User: The target is a Nudix hydrolase domain-containing protein.

Target sequence: MTLEQAGNVVRAVVVYDGRVLLVPDGDGWGLPAGTPEPAETAQATAARIVYEATGYLVDGTEPLEPGEAAGETAVVCRLLSESPSSGGRLTPDQLRWTPMEETTGTPLPAPVRTYLQGHTPV

Starting nanobody: EVQLVESGGGVVQPGGSLRLSCAASGFTISEDDMYWYRQAAGIERELIATILSSGTALYVDSVKGRFTISRDNSENTMYLQMNSLRAEDTGLYYCARQRYDDELKKYWGQGTLVTVSS

Predicted complex (target, then binder):
């Protein structure tokens, strides 16, 4: 397992049933994001930020290759719980499970866009 | 060889407590995210708790406030303290190292049975 320890922003790409989880980001929607705690891997960071924001439990995989934004790391996550645990920062109306094919208008990092295009379900 | 061995299951009355252990060998438990799952009769195995490599613990709602996941790195062992047990907690409890490789048994233990009945 590759550890990611820099002070980079981690973005979680949570996928389930052909959909990706989006949350409020500025005036629109984006990926859950946060920064690692000391000695926290990118995978553990992604799982924690998703849980803290939404209450979902997820499994972080290896980070995607960095894109042009060198200060960010995207981690693909698989959903482990069908329902969010209570106590997440965001309310249910602040969560959006967007079909992967409907994300073309969402500003996503290039490695994430490439990943979603390669893994769009038939 | 990676092995996980669960223990501590048993029969307990509703409202009682049990402490499950997951003894790990073949890897260092603090370097990975670790999980507790359970499987009731007729139901798919479900995740109930996670302890991240950082030590942060995460829970599903059905166990939050009643169960506590922890680890002892010097003993290379993960624990699940289960309080206020209910009949619906009955099942086979498994520990797991990282969710994913279903084809390799070495990433799952054998399970320990918890029965909550009066």

Reply: All structures and binding changes here are computed predictions, unconfirmed by measurement.

User: Numbering each chain sequentially, does changing the binder's serine 54 to histidine weaken binding?

Reply: Yes, predicted binding is weaker. Ser54, in CDR2, only grazes the target's Glu40, whereas histidine rests against it and forms a hydrogen bond. These added contacts don't explain the loss.

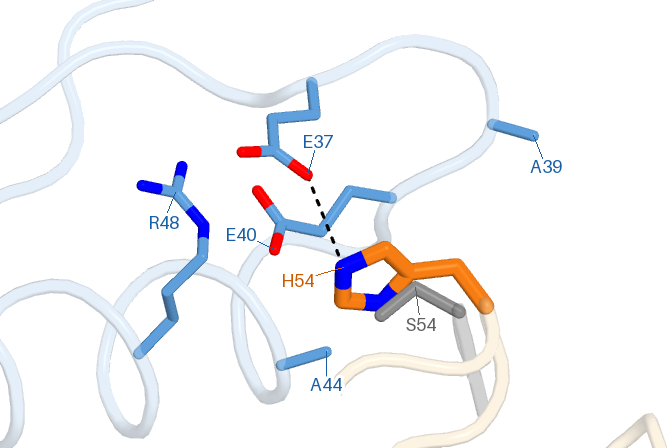
Serine 54 to histidine near target Glu40, with the old side chain gray, the new one orange and target residues blue. These views use one predicted model apiece and draw its polar contacts as dashes; only those that persist from model to model count as bonds in the text.

User: What is the expected affinity change for leucine 52 to valine?

Reply: A decrease is expected. Leu52, in CDR2, lies against the target's helical Ala44, Ala47 and Arg48. Valine keeps only Ala44, and although the binder's Leu58 picks up Ala47, the shorter side chain probably covers this helix less well.

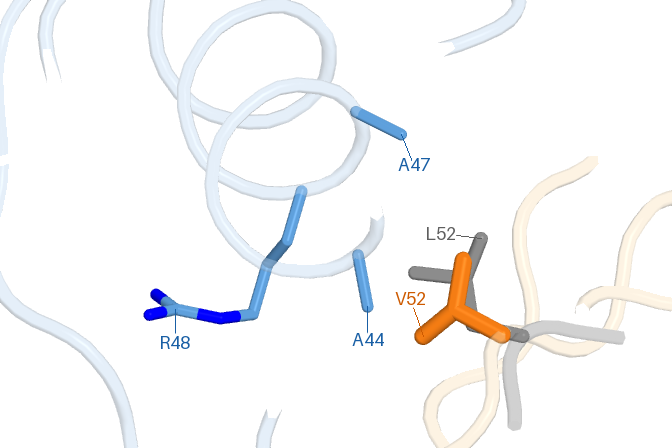
Leucine 52 to valine, with target Ala44, Ala47 and Arg48.

User: True or false: the leucine 52 to tyrosine design and the current lead bind about equally?

Reply: False; it is predicted to bind far worse. No reliable pose emerges, and the ring may be too bulky for the place where leucine meets the helix.

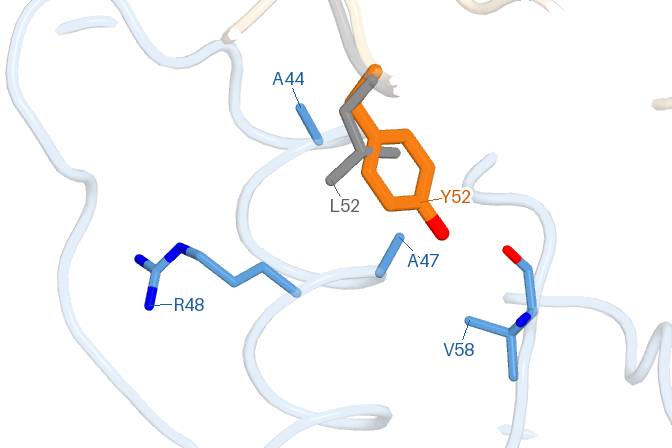
Leucine 52 to tyrosine, overlaid on the lead's pose near target Ala44, Ala47 and Arg48.

User: Is the design with tyrosine 35 to asparagine and tyrosine 59 to leucine a stronger binder?

Reply: No, it is modelled as much weaker. Tyr35, in CDR1, hydrogen-bonds to target Asp59 and touches Leu80, while the backbone of CDR2's Tyr59 bonds to target Tyr51 and Ser85. The new placement is uncertain, and neither substitution can be singled out.

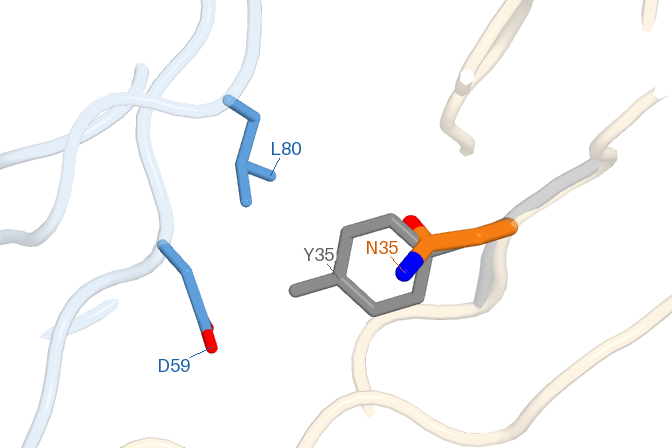
Tyrosine 35 to asparagine, overlaid near target Asp59 and Leu80.

User: Can you tell me whether leucine 58 to tryptophan damages the interface?

Reply: Yes, predicted binding suffers badly. Leu58, in CDR2, makes hydrophobic contact with the target's Tyr51 and Leu57. Tryptophan may be the wrong shape for that patch, though its own contacts are unresolved.

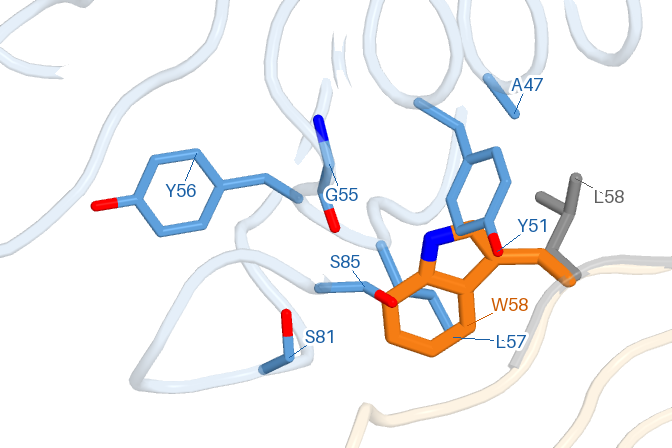
Leucine 58 to tryptophan, overlaid near target Tyr51 and Leu57.

User: Does serine 54 to tyrosine with leucine 58 to aspartate make a weaker binder?

Reply: Yes, far weaker in the prediction, with no dependable pose. Aspartate would bring a charge to the hydrophobic patch, a plausible cost, but tyrosine near target Glu40 could also contribute.

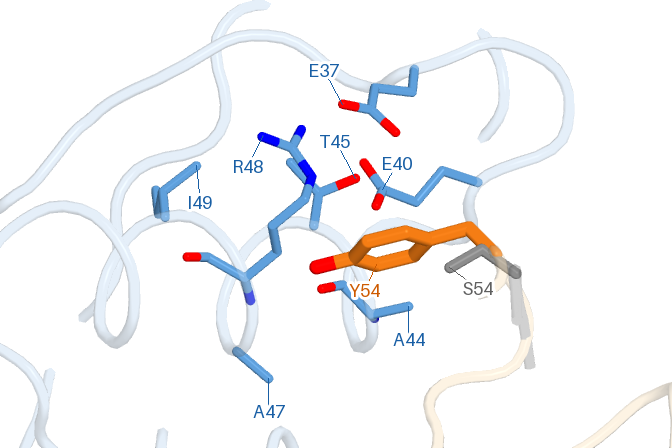
Serine 54 to tyrosine, overlaid near target Glu37, Glu40 and Arg48.

User: What affinity change is expected from tyrosine 59 to isoleucine with tyrosine 100 to arginine?

Reply: A large computed decrease. In the lead, Tyr59 supplies backbone hydrogen bonds, and CDR3's Tyr100 brushes target Arg78. The two arginines might repel, but without a trustworthy pose the cause stays open.

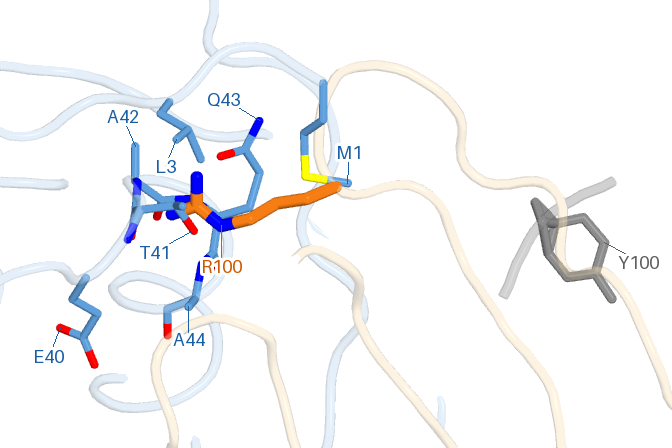
Tyrosine 100 to arginine, overlaid near target Thr41, Gln43 and Ala44.

User: Claim: tyrosine 35 to asparagine with tyrosine 100 to histidine binds about as well as the current lead. True or false?

Reply: False; predicted binding is worse. Asparagine may be too short to reach target Asp59 and Leu80 as Tyr35 does. However, the pose is uncertain and histidine's share is unknown.

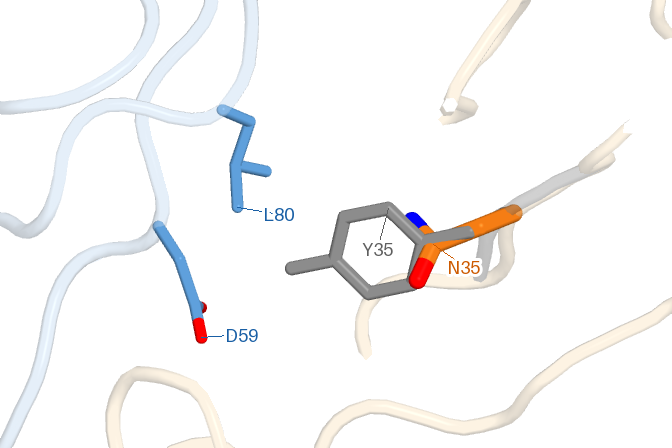
Tyrosine 35 to asparagine, superimposed beside target Asp59 and Leu80.

User: Is tyrosine 59 to valine alone a stronger binder?

Reply: No, it is predicted to be far weaker and cannot be placed reliably. Valine has the backbone atoms Tyr59 uses to bond to target Tyr51 and Ser85, so the contacts don't explain this. Perhaps the ring helps hold that backbone in position.

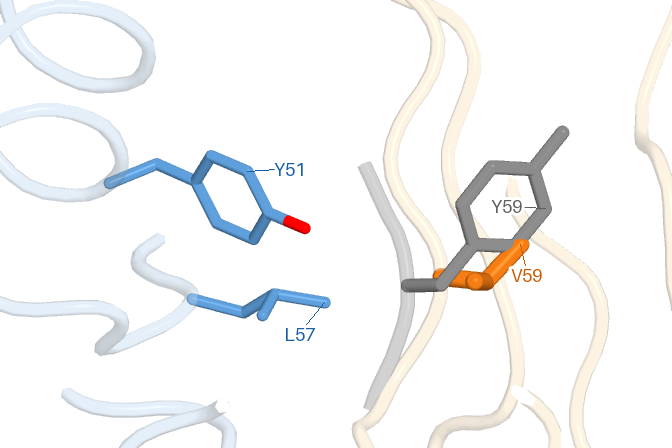
Tyrosine 59 to valine, overlaid near target Tyr51 and Leu57.

User: Would leucine 58 to valine damage the interface?

Reply: Yes, modelled binding suffers greatly, leaving no clear pose. Valine is still hydrophobic, which suggests that target Tyr51 and Leu57 also need leucine's reach and shape.

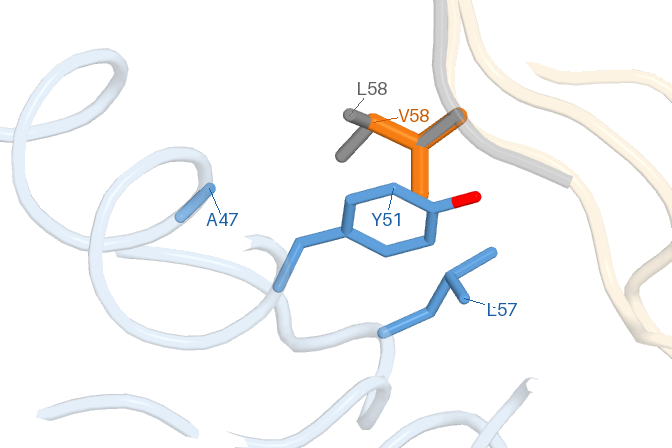
Leucine 58 to valine, overlaid near target Ala47, Tyr51 and Leu57.

User: Does tyrosine 35 to glutamate with arginine 99 to tyrosine weaken binding?

Reply: Yes, predicted binding drops sharply. Glutamate could repel target Asp59, Tyr35's hydrogen-bond partner, while CDR3 loses an arginine that skims target Asp59 and Arg78. With an unsettled pose and paired substitutions, that explanation is tentative.

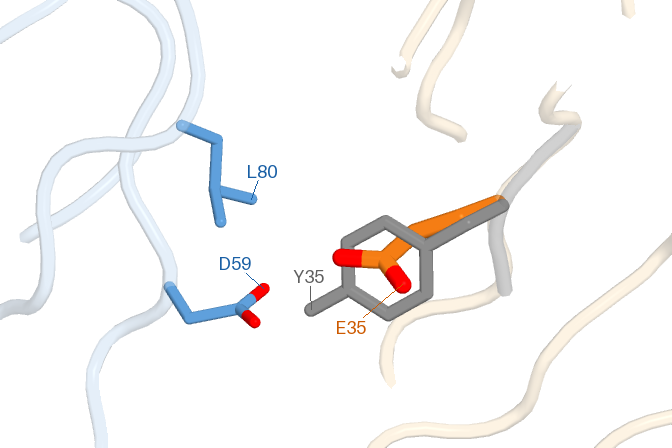
Tyrosine 35 to glutamate, with target Asp59 and Leu80.

User: How is affinity expected to change with leucine 58 to phenylalanine and arginine 99 to proline?

Reply: It is expected to fall steeply. Phenylalanine may spoil leucine's fit against target Tyr51 and Leu57, and proline may distort CDR3. No reliable structure separates these possibilities.

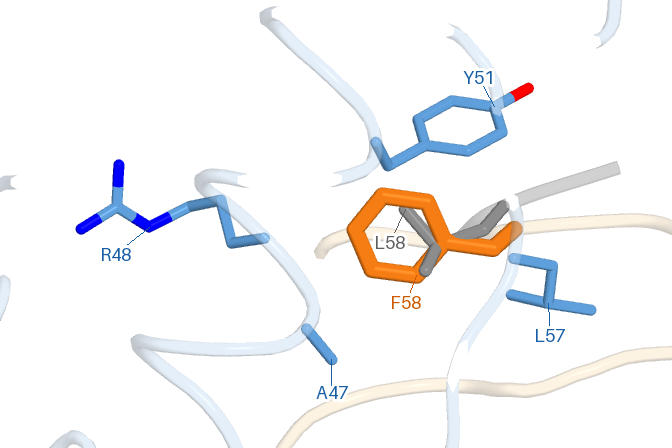
Leucine 58 to phenylalanine, with target Tyr51 and Leu57.

User: True or false: serine 54 to arginine leaves binding about equal to the current lead's?

Reply: False; computed binding is far worse. Arginine might seem suited to target Glu40, which serine hardly reaches, yet no convincing pose results. Together with histidine and tyrosine, this suggests the position favors a small residue.

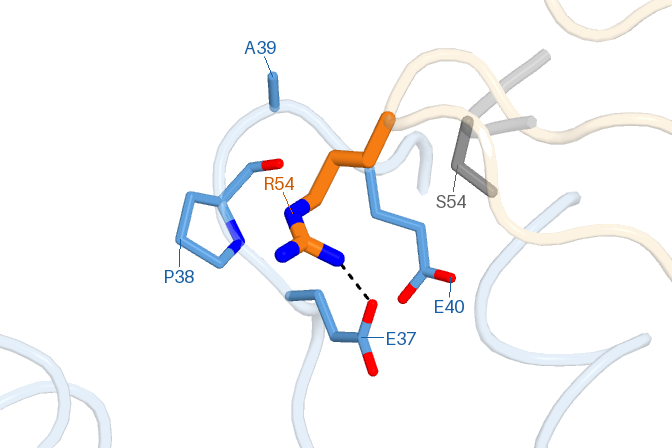
Serine 54 to arginine, with target Glu37 and Glu40.

User: Is the glutamine 98 to arginine design a stronger binder?

Reply: Yes, it is predicted to be stronger. Gln98, in CDR3, has no lasting target contact, whereas arginine hydrogen-bonds to the backbone of target Gly60, probably thanks to its longer reach. This design replaces the starting nanobody as the current lead, carrying Arg98 forward.

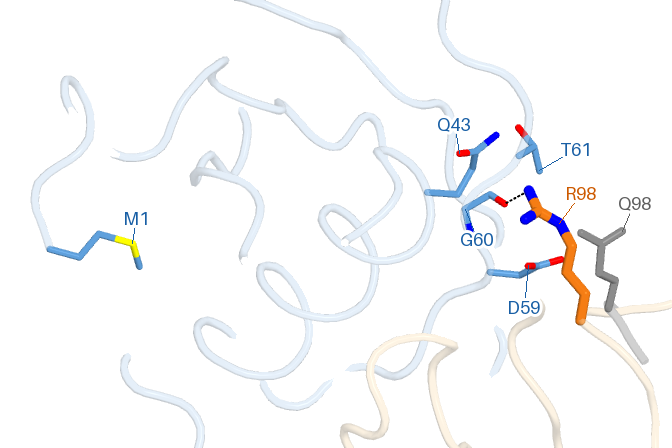
Glutamine 98 to arginine, with target Asp59, Gly60 and Thr61.

User: Can you tell me whether leucine 52 to valine damages this lead's interface?

Reply: Yes, binding is predicted to suffer. Here Leu52 leans on target Arg48, while with valine the binder sits differently and Val52 meets target Asp59 and Leu80. Leucine may help anchor the binder on the helix.

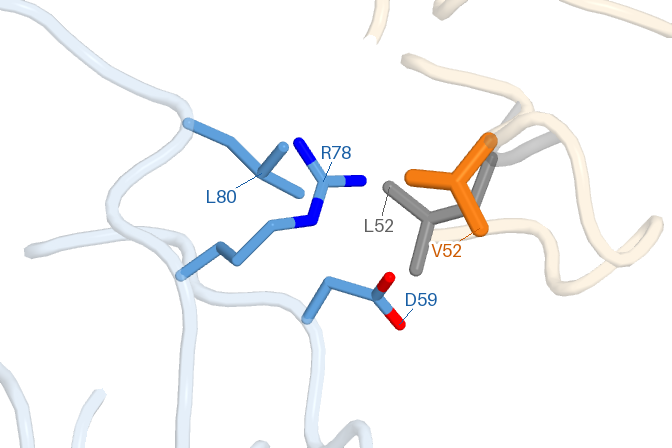
Leucine 52 to valine near target Asp59, Arg78 and Leu80, with the old binder laid onto the new pose.

User: Does leucine 52 to tyrosine with tyrosine 59 to lysine make a weaker binder?

Reply: Yes, much weaker by prediction, with an uncertain pose. Leu52's contact with target Arg48 and Tyr59's backbone bonds are both at stake. Each position is sensitive alone in the starting nanobody, so both may contribute.

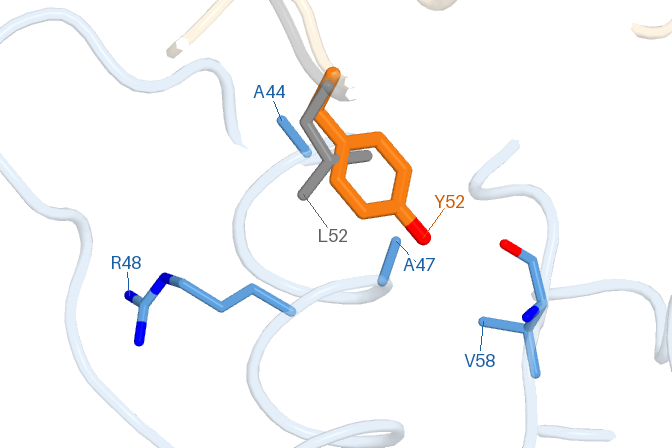
Leucine 52 to tyrosine, superimposed beside target Ala44, Ala47 and Arg48.

User: What is the expected affinity change for threonine 50 to tyrosine?

Reply: A large predicted decrease. Thr50, in CDR2, lightly touches target Leu57. A ring might crowd the interface there, although no dependable pose shows it.

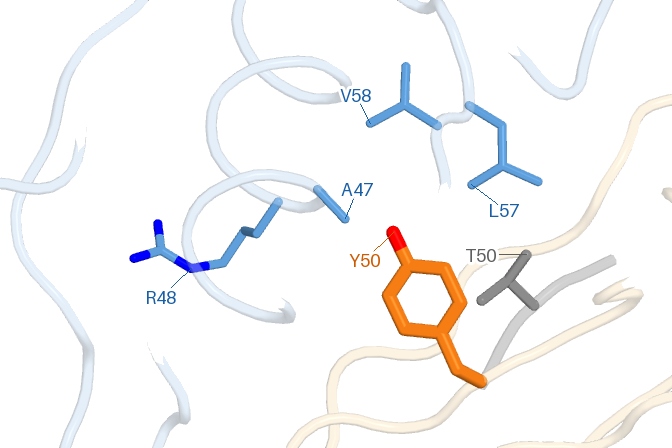
Threonine 50 to tyrosine, with target Ala47, Arg48, Leu57 and Val58.

User: Claim: the leucine 58 to isoleucine design and the current lead bind about equally. True or false?

Reply: False; it is modelled as far worse, and its placement is unclear. Isoleucine matches leucine in size but branches nearer the backbone, so the fit against target Tyr51 and Leu57 appears to depend on exact shape.

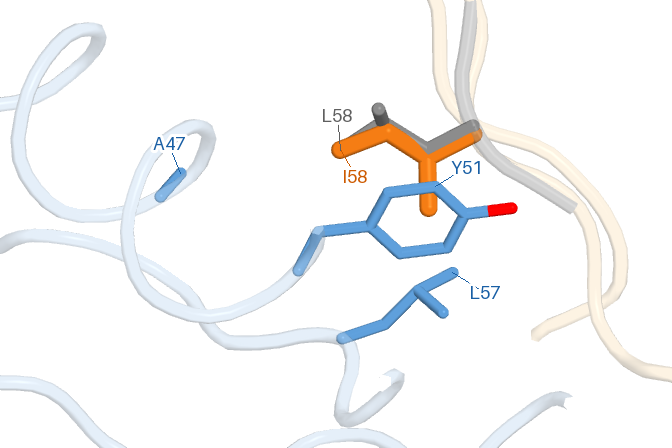
Leucine 58 to isoleucine, overlaid near target Ala47, Tyr51 and Leu57.

User: Is the design with serine 53 to asparagine and threonine 56 to arginine a stronger binder?

Reply: Yes, it is predicted to be far stronger and becomes the current lead. Both positions are in CDR2. Ser53 only skims target Thr41 and Ala44, whereas Asn53 rests on Thr41 and hydrogen-bonds to the backbones of Ala39 and Thr41. Thr56 grazes target Glu37 and Arg48, whereas Arg56 forms salt bridges with target Glu37 and Glu52 and lies against Arg48. Those acids probably offset the closeness of the two positive charges.

Elsewhere, the binder's Tyr100 gains contact with target Gln43, and its Arg98 comes near the like-charged target Arg78. Neither substitution appears alone, so the credit cannot be divided.

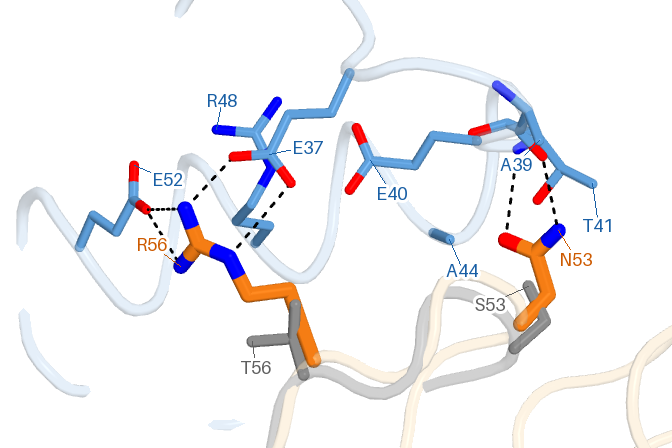
Serine 53 to asparagine and threonine 56 to arginine, with target Glu37, Ala39, Thr41, Arg48 and Glu52.

User: Which design is best overall?

Reply: The one carrying Asn53, Arg56 and Arg98, which has a confidently modelled interface and far better predicted binding than the start.

Its sequence: EVQLVESGGGVVQPGGSLRLSCAASGFTISEDDMYWYRQAAGIERELIATILNSGRALYVDSVKGRFTISRDNSENTMYLQMNSLRAEDTGLYYCARRRYDDELKKYWGQGTLVTVSS

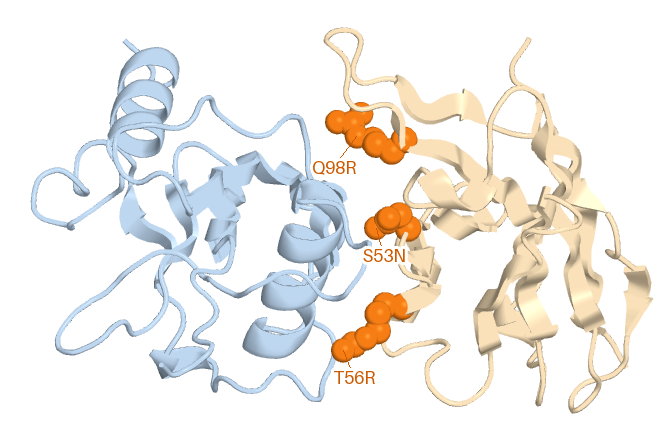
The final complex, with the target pale blue, the binder pale orange and the substituted side chains as orange spheres.

User: What does this target want from a binder?

Reply: The predictions favor a closely fitted hydrophobic center. The binder's Leu58 meets target Tyr51 and Leu57, its Leu52 meets Ala44 and Arg48, and its framework Leu47 and Val60 also cover Leu57. Tyrosine is favored at binder position 59, possibly to support the backbone bonds. Tyr35 seems worth keeping for target Asp59 and Leu80, though that evidence comes only from paired substitutions.

Around this center, they favor polar side chains that reach the target's backbone and acids: Asn53 to Ala39 and Thr41, Arg56 to Glu37 and Glu52, and Arg98, which in the final complex joins the binder's Lys106 in salt bridges to Asp59. The framework's Asp61 and Lys64 add hydrogen bonds to target Ser86.

They disfavor aromatic rings at binder positions 50, 52 and 58, larger residues at 54, and even conservative replacements of Leu52 or Leu58.